A lone phenylalanine is the feature to notice first on this target, the DUF4760 domain-containing protein from Alteromonadales. It is the only large aromatic side chain in a helical site that mixes a few greasy residues with many charged and polar ones. All structures and outcomes in these notes are model predictions; none is an experimental result.

Target sequence: MTKFEIAITTLFTGFVIGQTTDFIKYKWQISRQKKALKSEIKSIQSDFSEKAERIKQVASELTRFHIGFSVPGKISTHIFEKCYPEVAPYLSENERKSIITIYNHVQHFNDEVAKEDRTTLEQAQRSLVKMYSQVVFGYDTASHFLENGGDKLFLQETDKIDRINDEIQKFANSWLL

Starting antibody, heavy chain then light chain: VH: QVQLVQSGAEVKKPGSSVKVSCKASGGEFSDLVISWVRQAPGQGLEWMGWINVLYGDTNYAQKFQGRVIITADESSNTAYMELNSLKSEDTAVYYCAKDRIEGGILYYGGPRSGLAIWGQGTMVTVSS VL: DIVLTQTPLSLPVSLGDQASISCRSSQSVLHSNGDNYLHWYLQKPGQSPKLLIYKASNRASGVPDRFSGSGSGTDFTLKISRVEAEDLGVYFCSQSLPYHPPTFGAGTKLELK

This is the structural model for those sequences.
Amino acid sequence: MTKFEIAITTLFTGFVIGQTTDFIKYKWQISRQKKALKSEIKSIQSDFSEKAERIKQVASELTRFHIGFSVPGKISTHIFEKCYPEVAPYLSENERKSIITIYNHVQHFNDEVAKEDRTTLEQAQRSLVKMYSQVVFGYDTASHFLENGGDKLFLQETDKIDRINDEIQKFANSWLL
Amino acid sequence: QVQLVQSGAEVKKPGSSVKVSCKASGGEFSDLVISWVRQAPGQGLEWMGWINVLYGDTNYAQKFQGRVIITADESSNTAYMELNSLKSEDTAVYYCAKDRIEGGILYYGGPRSGLAIWGQGTMVTVSS
Amino acid sequence: DIVLTQTPLSLPVSLGDQASISCRSSQSVLHSNGDNYLHWYLQKPGQSPKLLIYKASNRASGVPDRFSGSGSGTDFTLKISRVEAEDLGVYFCSQSLPYHPPTFGAGTKLELK
């Protein structure tokens, strides 16, 4: 092997090692961003459960005593906003649909929280039903995704969806009437 | 009572797009499930898709998947249906219609109790 | 997709006659909640369709008593006890079974003899 052949081989080997290392670091970053996003979804699942109980409490107090309406707090989406654009190309179609659905429930809940048109008892009660719908379906969608990863979509759980729709209707009937 | 008023008739060339509006009045817009249904001249009714305004969820008929976009604008109480890549067989009257049930409790199910309120229809003619 | 077959396609009548229109679905539209998600519409010439009967047998608001719907599962019937001039037009059945794309029958034209 000539001195020239050794020099070229060494440069090529160094280039390959450098490119491989950069590729591994990049894949590691994507993996960590996916984990961070899943961790936020776990936090959101817990938040949905807590909001559901708070909404029931507020509805009961509002109807019984006409106490001033206490709006539940918003749910944070900071990790989704920062990480989802980076990880989305590396998710399956079902994973993307699942994650977007969860965060749409958060967004619709937060939008309802932000409304300022709850000036009558009827408006407050309708707002609480809309909030409750978002957090109950948000909870079950997040739970299904965390359990199944995205192998099956929550919308395919038609019997469970029907039971949840019935539960929400019972909530609306017991507090709005 | 909810009323639906649609935009006016349109004449379009093949390959272009049309966006039909459907303005709702007389009720809470976010409680609405709006379907889009078309009727070619002398033909029956064909469901295109729906939007659940409360959830922002949409569903499209397979025939129109990739060509139709249904949206809602809560600030103007208006739903929209955009149909892209128009062909001569897209010549039809396009209707928006509201499900009979109110209260926005439907999730992933879309319209369930029949279409109680219909817009006046929008004629879209596609010709070269 | 759930196919709805209407019979007859044309129904000539005299005013005052009883009319009967059939709708058959390719699969059951009876939901586990006990409801049949089958509806009837009337479209008069130059007008939008109007809902007559929802969930097989319930009259929509403002629909006269002479209209009645019956049936369950796959076979449904719309009856008009005494046809009036304002009842002339095309009748459509439609299904909206949850988690299925809504579909329409081809229509039955109710017209004078």
């Amino acid at each position: 092997m000539t001195k020239f052949e050794i020099a070229i081989t060494t440069l090529f080997t160094g280039f390959v090692i450098g490119q491989t290392t950069d590729f591994i670091k990049y894949k590691w970053q994507i993996s960590r961003q996916k984990k961070a996003l899943k961790s936020e979804i776990k936090s959101i699942q817990s938040d949905f459960s807590e909001k559901a109980e708070r909404i029931k409490q507020v509805a009961s107090e509002l109807t019984r005593f006409h106490i001033g309406f206490s709006v539940p707090g918003k749910i944070s989406t900071h990790i989704f906003e920062k990480c989802y654009p980076e990880v989305a190309p590396y998710l399956s179609e079902n994973e993307r649909k699942s994650i977007i659905t969860i965060y749409n429930h958060v967004q619709h809940f937060n939008d309802e929280v932000a409304k300022e048109d709850r000036t009558t008892l009827e408006q407050a009660q309708r707002s609480l039903v809309k909030m409750y719908s978002q957090v109950v379906f948000g909870y079950d969608t997040a739970s299904h995704f965390l359990e199944n990863g995205g192998d099956k979509l929550f919308l395919q759980e038609t019997d469970k969806i029907d039971r949840i729709n019935d539960e929400i209707q019972k909530f609306a009937n017991s507090w709005l009437l | 009572q909810v009323q639906l008023v649609q935009s006016g008739a349109e004449v379009k060339k093949p390959g272009s797009s049309v966006k039909v509006s459907c303005k709702a009045s007389g009720g809470e817009f976010s409680d609405l499930v709006i379907s889009w249904v078309r009727q070619a001249p002398g033909q029956g009714l064909e469901w295109m898709g729906w939007i659940n305004v409360l959830y922002g969820d949409t569903n499209y008929a397979q025939k129109f998947q990739g060509r139709v976009i249904i949206t809602a604008d809560e600030s103007s109480n208006t739903a929209y249906m955009e149909l892209n890549s128009l062909k001569s067989e897209d010549t039809a009257v396009y209707y928006c219609a509201k499900d009979r049930i109110e209260g926005g409790i439907l999730y992933y199910g879309g319209p369930r109790s029949g279409l109680a309120i219909w817009g006046q229809g929008t004629m879209v003619t596609v010709s070269s | 997709d759930i196919v709805l077959t209407q019979t007859p396609l044309s129904l000539p009548v005299s005013l005052g006659d009883q009319a009967s229109i059939s709708c058959r679905s390719s699969q059951s539209v009876l939901h586990s909640n006990g409801d049949n998600y089958l509806h009837w519409y009337l479209q008069k010439p130059g007008q939008s369709p109007k809902l007559l009967i929802y969930k097989a047998s319930n009259r929509a608001s403002g629909v006269p008593d002479r209209f009645s719907g019956s049936g369950s599962g796959t076979d449904f019937t719309l009856k008009i006890s005494r046809v009036e001039a304002e009842d002339l037009g095309v009748y459509f059945c439609s299904q909206s079974l949850p988690y299925h794309p809504p579909t329409f029958g081809a229509g039955t034209k109710l017209e004078l003899k």

The phenylalanine is Phe137. Near it lie Leu155 and Ile161, while Asp162, Asp166, Arg126 and Lys130 supply charge. A binder therefore has to satisfy both greasy and charged neighbours. The binder is an antibody Fv, numbered sequentially along each chain. The model does not settle on a placement for the starting antibody, so its contacts cannot be read. It serves as the first template.

## Heavy Asp31Glu and heavy Tyr55Arg

This design lengthens an acid in CDR-H1 and replaces an aromatic with a positive charge in CDR-H2. By the model, it is less likely to bind than the template, which stays in place. Neither version has a placement firm enough to show contacts, so the cause stays open.

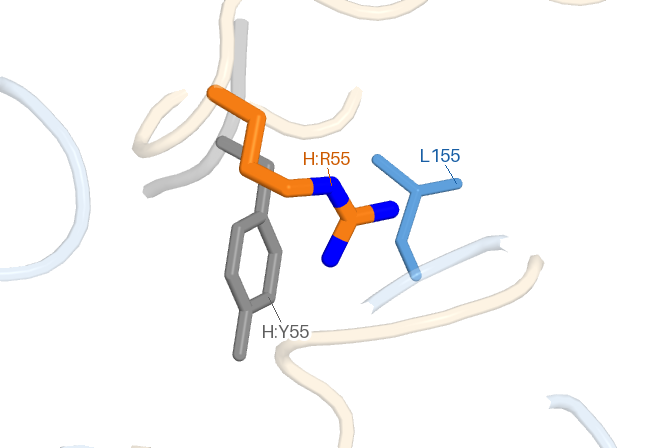
Heavy Tyr55Arg near target Leu155, with the old side chain in gray, the new one in orange and the target in blue; the old binder is laid onto the new pose. In every panel, a dashed line is a polar contact in that particular model; the description keeps to bonds found in a majority of the models.

## Heavy Asp31Lys and heavy Tyr55His

The same two positions change again: Asp31 has its charge reversed, and Tyr55 becomes a smaller ring. The design ranks lower, and the template is kept. With no dependable contacts before or after, the loss cannot be assigned to either mutation.

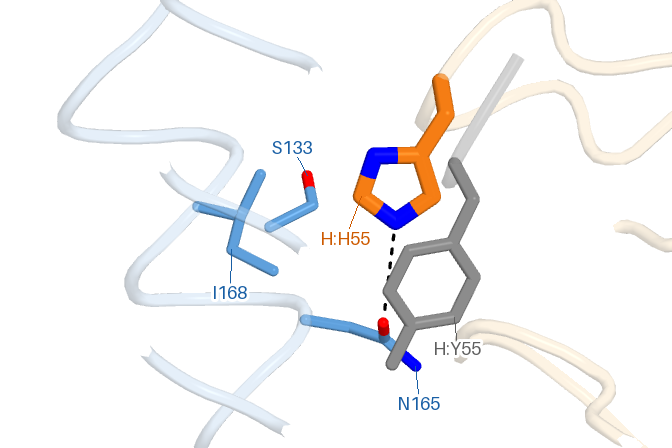
Heavy Tyr55His with target Ser133, Asn165 and Ile168, the old binder laid onto the new pose.

## Heavy Ile105Lys and heavy Tyr107Leu

Both mutations fall in CDR-H3, the long central loop of the heavy chain. One puts a charge in place of a greasy side chain; the other removes an aromatic ring but stays greasy. The result is a predicted loss, so the template is unchanged. The interface is still unresolved, and the contacts offer no explanation.

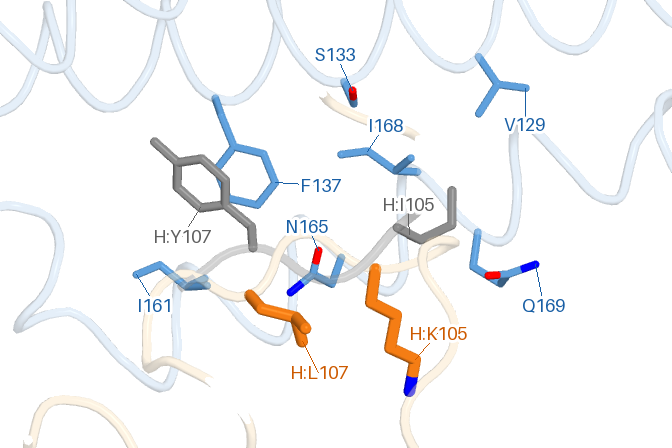
Heavy Tyr107Leu and Ile105Lys, with target residues including Val129, Ser133, Phe137 and Ile161.

## Heavy Tyr55Asn and heavy Tyr108Leu

Here CDR-H2 trades an aromatic for a small polar side chain, and CDR-H3 trades one for a leucine. The model again rates the design less likely to bind, and the template carries on. Two aromatics go at once, and no reliable contacts show which one matters.

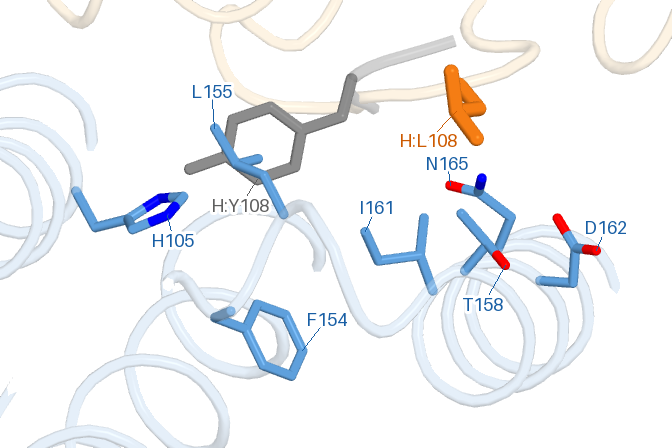
Heavy Tyr108Leu, with target residues including His105, Leu155, Ile161 and Asn165.

## Heavy Tyr107Glu, light Asn33Tyr and light His100Gln

One mutation sits in CDR-H3, one in CDR-L1 and one in CDR-L3. Together they bring a predicted gain, and this design becomes the template. Its contacts can now be read. Heavy Glu107 rests against Phe137, and its backbone hydrogen-bonds to Asn165. Light Tyr33 lies against Asp162, Arg163 and Asp166, while light Gln100 has no lasting contact. The new tyrosine may help by adding contact surface, but the three changes arrive together and none can be credited alone.

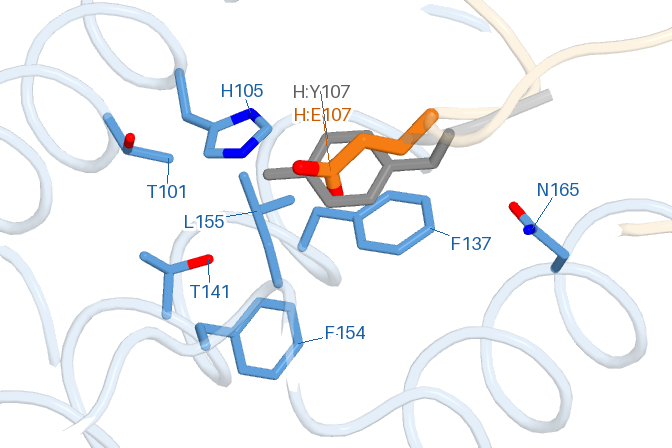
Heavy Tyr107Glu, with target residues including His105, Phe137, Leu155 and Asn165.

## Heavy Gly103Leu, heavy Leu106Asp and light His31Tyr

In the template, heavy Leu106 packs against Asn165, Ile168 and Gln169, and light His31 packs against Asp162 and hydrogen-bonds to it. Heavy Gly103 makes no lasting contact. With all three changed, the design ranks far lower and is dropped. Its contacts cannot be read, but an acid facing Ile168 is probably a poor exchange for leucine.

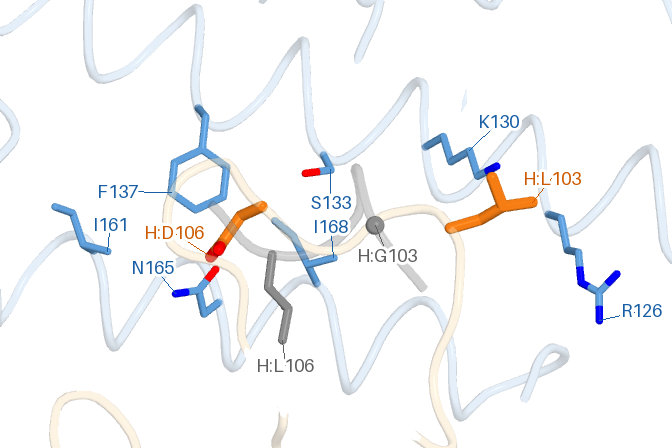
Heavy Leu106Asp and Gly103Leu, with target residues including Lys130, Asn165 and Ile168; the variant is laid onto the earlier design's pose.

## Heavy Ile105Pro, light Tyr33Asn and light Tyr99Arg

This design is less likely to bind, by the model, and the template holds. There, heavy Ile105 packs against Val129 and Lys130, with a backbone hydrogen bond to Ser133. Light Tyr33 covers Asp162, Arg163 and Asp166, and light Tyr99 in CDR-L3 also meets Asp162. The replacements have no trustworthy placement. Losing two aromatic surfaces may contribute, though the proline could matter as much.

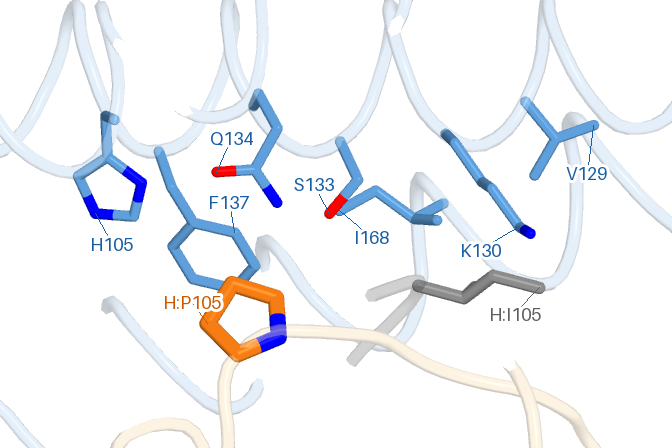
Heavy Ile105Pro, with target residues including Val129, Lys130, Ser133 and Phe137; the variant is laid onto the earlier design's pose.

## Heavy Ile105Phe and light Tyr33Asn

Ile105 now becomes a larger greasy residue, while light Tyr33 again returns to asparagine. A predicted loss follows, and the template remains. The positions and their template contacts are those just described; the new contacts are unresolved. Phenylalanine keeps the greasy character, so a size mismatch at 105 is possible, but so is the loss of the light-chain tyrosine.

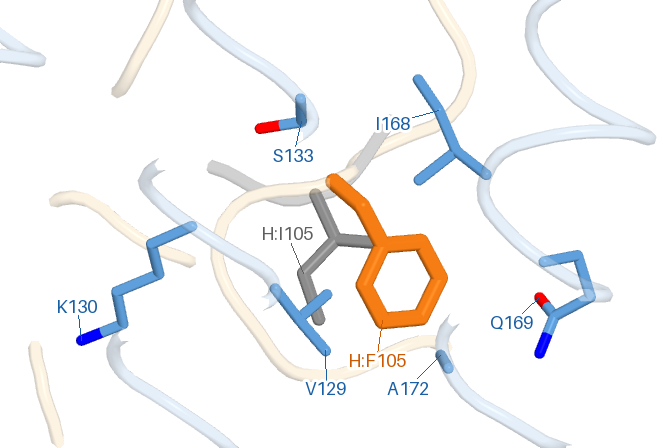
Heavy Ile105Phe, with target residues including Val129, Lys130, Ser133 and Ile168.

## Heavy Gly104Ser and light Tyr37Phe

Both mutations are small: one adds a short polar side chain in CDR-H3, the other removes a hydroxyl in CDR-L1. The design still ranks lower, leaving the template as it was. In the template, the backbone of heavy Gly104 hydrogen-bonds to Gln134, and light Tyr37 hydrogen-bonds to Gln169. Phenylalanine's side chain cannot form that second bond, a likely but unisolated part of the loss.

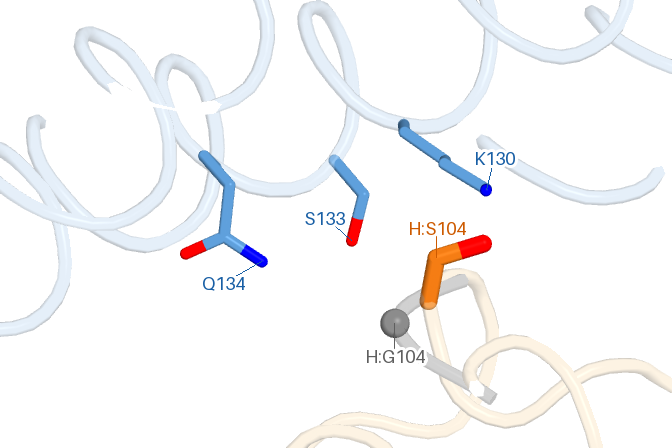
Heavy Gly104Ser with target Lys130, Ser133 and Gln134.

## Heavy Ile101Ser and heavy Gly103Phe

These CDR-H3 mutations make one side chain smaller and more polar, the other far larger. By the model, the design is less likely to bind, and it is set aside. Neither original residue touches the target steadily, so direct contacts do not explain the result.

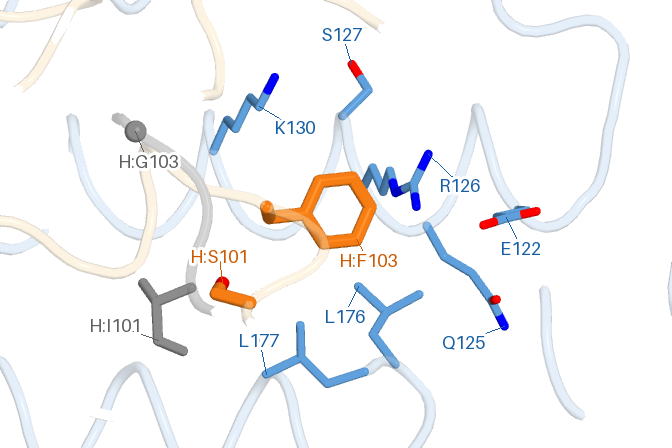
Heavy Gly103Phe and Ile101Ser, with target residues including Arg126, Lys130, Leu176 and Leu177; the variant is laid onto the earlier design's pose.

## Heavy Tyr55Ser, heavy Glu102Phe and heavy Ile105Gln

The model predicts a large loss here, and the template stands. Before the change, Tyr55 packs against His108 and hydrogen-bonds to Gln134, Glu102 forms a salt bridge with Arg126, and Ile105 holds its place by Val129, Lys130 and Ser133. Afterwards no contact is dependable. Phenylalanine cannot replace the acid's charge, which probably costs something, but three anchors change together.

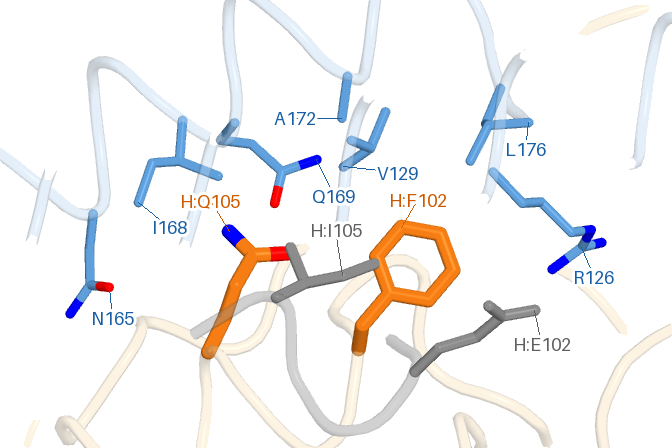
Heavy Ile105Gln and Glu102Phe, with target residues including Arg126, Val129, Ile168 and Leu176.

## Heavy Tyr108Arg and light Lys55Arg

One arginine enters CDR-H3 and another CDR-L2. The predicted gain is large, and this design is the new template. At heavy 108, packing on Ile161 gives way to a slight contact with Leu155. At light 55, a hydrogen bond to Gln169 gives way to packing on Asn173. Elsewhere, heavy Arg100 gains a hydrogen bond to the backbone of Leu176, while heavy Tyr55 loses its packing on His108. The direct contacts alone do not account for so large a gain, and the two arginines are not separated.

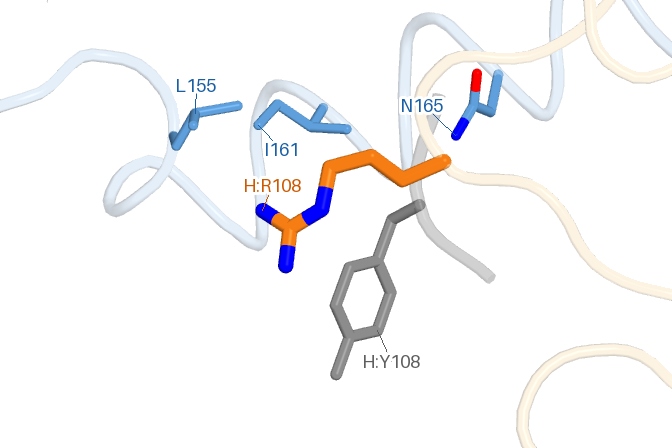
Heavy Tyr108Arg with target Leu155, Ile161 and Asn165.

## Heavy Ile105Tyr, heavy Arg112Tyr and light Arg55Lys

This design ranks far lower than the template, which is retained. There, Ile105 packs against Val129 with its backbone bonded to Ser133, Arg112 only grazes Asp166 and Gln169, and light Arg55 packs against Asn173. None of the replacements has a reliable placement. Tyrosine is bulkier and more polar than isoleucine, perhaps a poor fit beside Val129, but the light-chain reversal may also count.

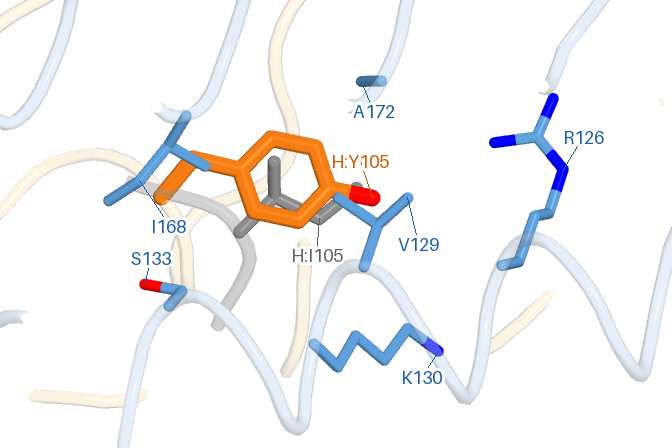
Heavy Ile105Tyr, with target residues including Val129, Lys130, Ser133 and Ile168.

## Heavy Asp57Glu and heavy Glu107Tyr

CDR-H2 gets a longer acid, and CDR-H3 regains the tyrosine the starting antibody had at 107. A large predicted gain results, and this design takes over as template. Residue 57 has no lasting contact before or after. Glu107 hydrogen-bonds to His105 and packs against Phe137 and Ile161; Tyr107 packs against all three and adds Leu155. The backbone bond to Asn165 survives. An aromatic ring plausibly suits these greasy neighbours better than an acid does.

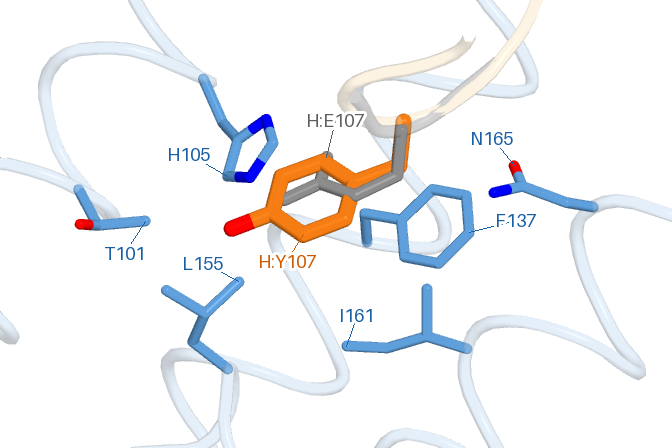
Heavy Glu107Tyr, with target residues including His105, Phe137, Leu155 and Ile161.

## Heavy Tyr107Arg and light Arg55Asp

Tyr107 gives way to a positive charge, and light Arg55 to a negative one. The model puts this design far below the template, which is kept. Tyr107's packing against Phe137, Leu155 and Ile161 is at stake, as are light Arg55's packing and hydrogen bond at Asn173. No new contacts can be trusted. A charged side chain is probably a poor substitute for the ring, though the second mutation clouds the verdict.

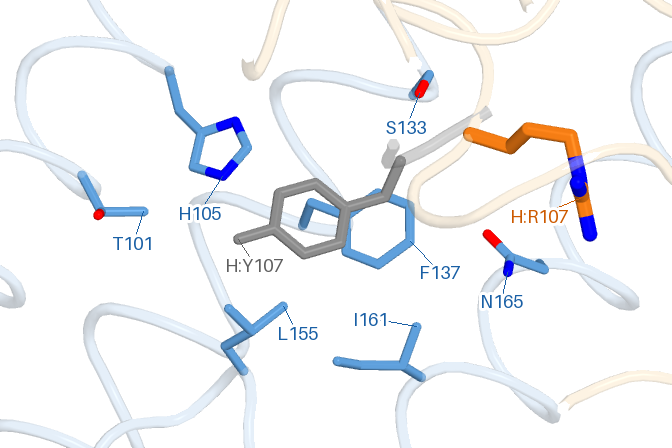
Heavy Tyr107Arg, with target residues including His105, Phe137, Leu155 and Ile161.

## Heavy Ser113Asn and light Tyr37Phe

This pairing brings a large predicted loss, so the template does not change. The new interface is readable. Heavy residue 113 has only slight contacts: Gln169 and Leu177 before, Leu177 alone after. Light Tyr37 hydrogen-bonds to Asn173; Phe37, without the hydroxyl, has no lasting contact. That missing bond is a reasonable partial explanation. Heavy Arg100 also loses its bond to Leu176's backbone, and light Asp35 its packing on Asn173.

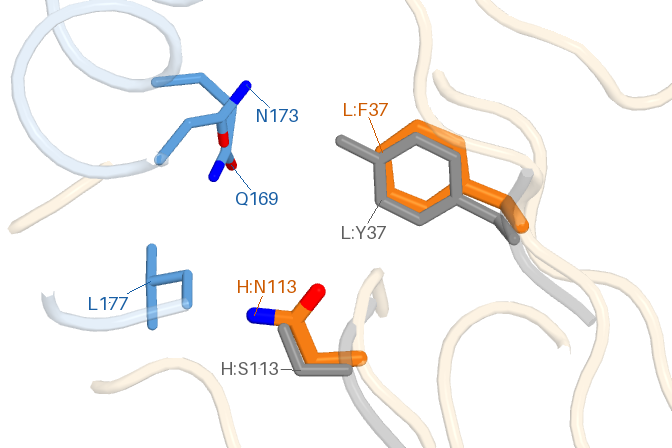
Light Tyr37Phe and heavy Ser113Asn with target Gln169, Asn173 and Leu177.

## Heavy Leu54Val, light Tyr54Ser and light Arg55Lys

The mutations trim a greasy residue in CDR-H2, remove a framework aromatic, and exchange one positive side chain for another in CDR-L2. The design ranks far lower, and the template survives. Heavy Val54 still packs against His108. Light Tyr54 had only a slight contact with Leu176, now gone. Light Arg55 loses its packing and hydrogen bond at Asn173, and Lys55 merely grazes Gln169. The binder also shifts, and heavy Asp31 loses its salt bridge with Lys115. Charge alone evidently does not preserve the contacts at light 55, but the shift prevents a clean assignment.

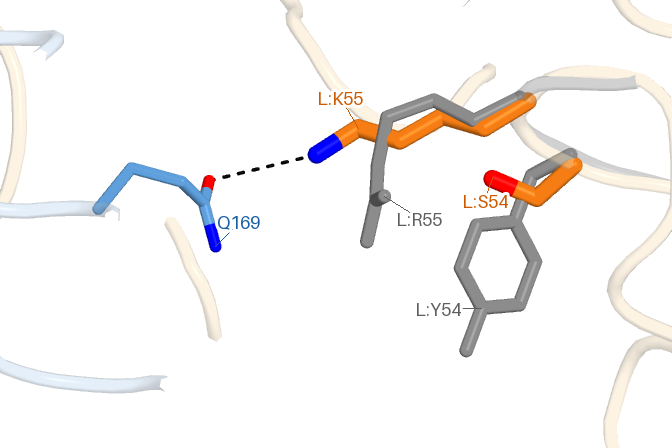
Light Arg55Lys and Tyr54Ser with target Gln169, the old binder laid onto the new pose.

## What this target wants from a binder

The best design overall is the one that introduces heavy Asp57Glu and Glu107Tyr. It ranks far above the starting antibody, and its predicted interface is confident.

Final antibody, heavy chain then light chain: VH: QVQLVQSGAEVKKPGSSVKVSCKASGGEFSDLVISWVRQAPGQGLEWMGWINVLYGETNYAQKFQGRVIITADESSNTAYMELNSLKSEDTAVYYCAKDRIEGGILYRGGPRSGLAIWGQGTMVTVSS VL: DIVLTQTPLSLPVSLGDQASISCRSSQSVLHSYGDNYLHWYLQKPGQSPKLLIYRASNRASGVPDRFSGSGSGTDFTLKISRVEAEDLGVYFCSQSLPYQPPTFGAGTKLELK

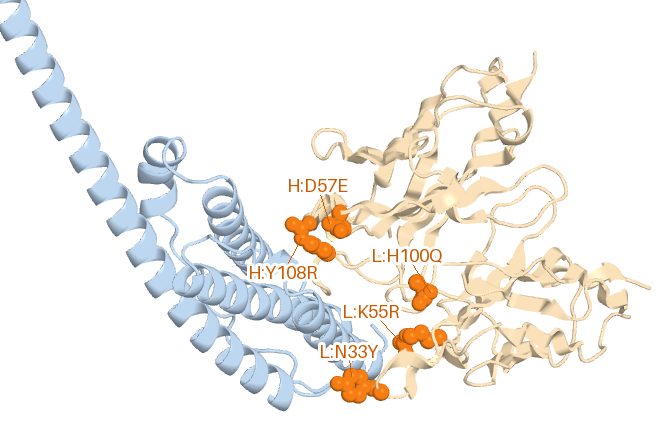
The whole final complex, with the target in pale blue, the binder in pale orange and side chains that differ from the start as orange spheres.

The predictions favor a CDR-H3 with a greasy and aromatic centre. Heavy Tyr107 serves Phe137, Leu155 and Ile161; leucine or arginine there appears only in lower-ranked designs. Glutamate appears in improved designs, but the return to tyrosine accompanies a further large gain. Leu106 suits Ile168 and its polar neighbours. Ile105 is best left alone: lysine, proline, phenylalanine, glutamine and tyrosine all accompany losses, though never as single changes.

Around that centre, the predictions favor matched charge and polarity. Heavy Asp31 and Glu102 form salt bridges with Lys130, and Asp31 also reaches Lys115, despite lying near Glu112. Heavy Tyr55 hydrogen-bonds to Gln134, and none of its four replacements appears in a better design. Arginine at heavy 108 is favored, with its separate effect unknown.

On the light chain, tyrosines at 33 and 99 suit the edge around Asp162, Asp166 and Lys170. Tyr37 and Arg55 both hydrogen-bond to Asn173, so the predictions favor keeping the hydroxyl at 37 and arginine, rather than lysine or aspartate, at 55.

The changes to avoid are charge in place of Tyr107's ring, an acid at Leu106, and bulk at heavy Gly103. Most of these lessons come from combined mutations, so they are best treated as hypotheses to test one at a time.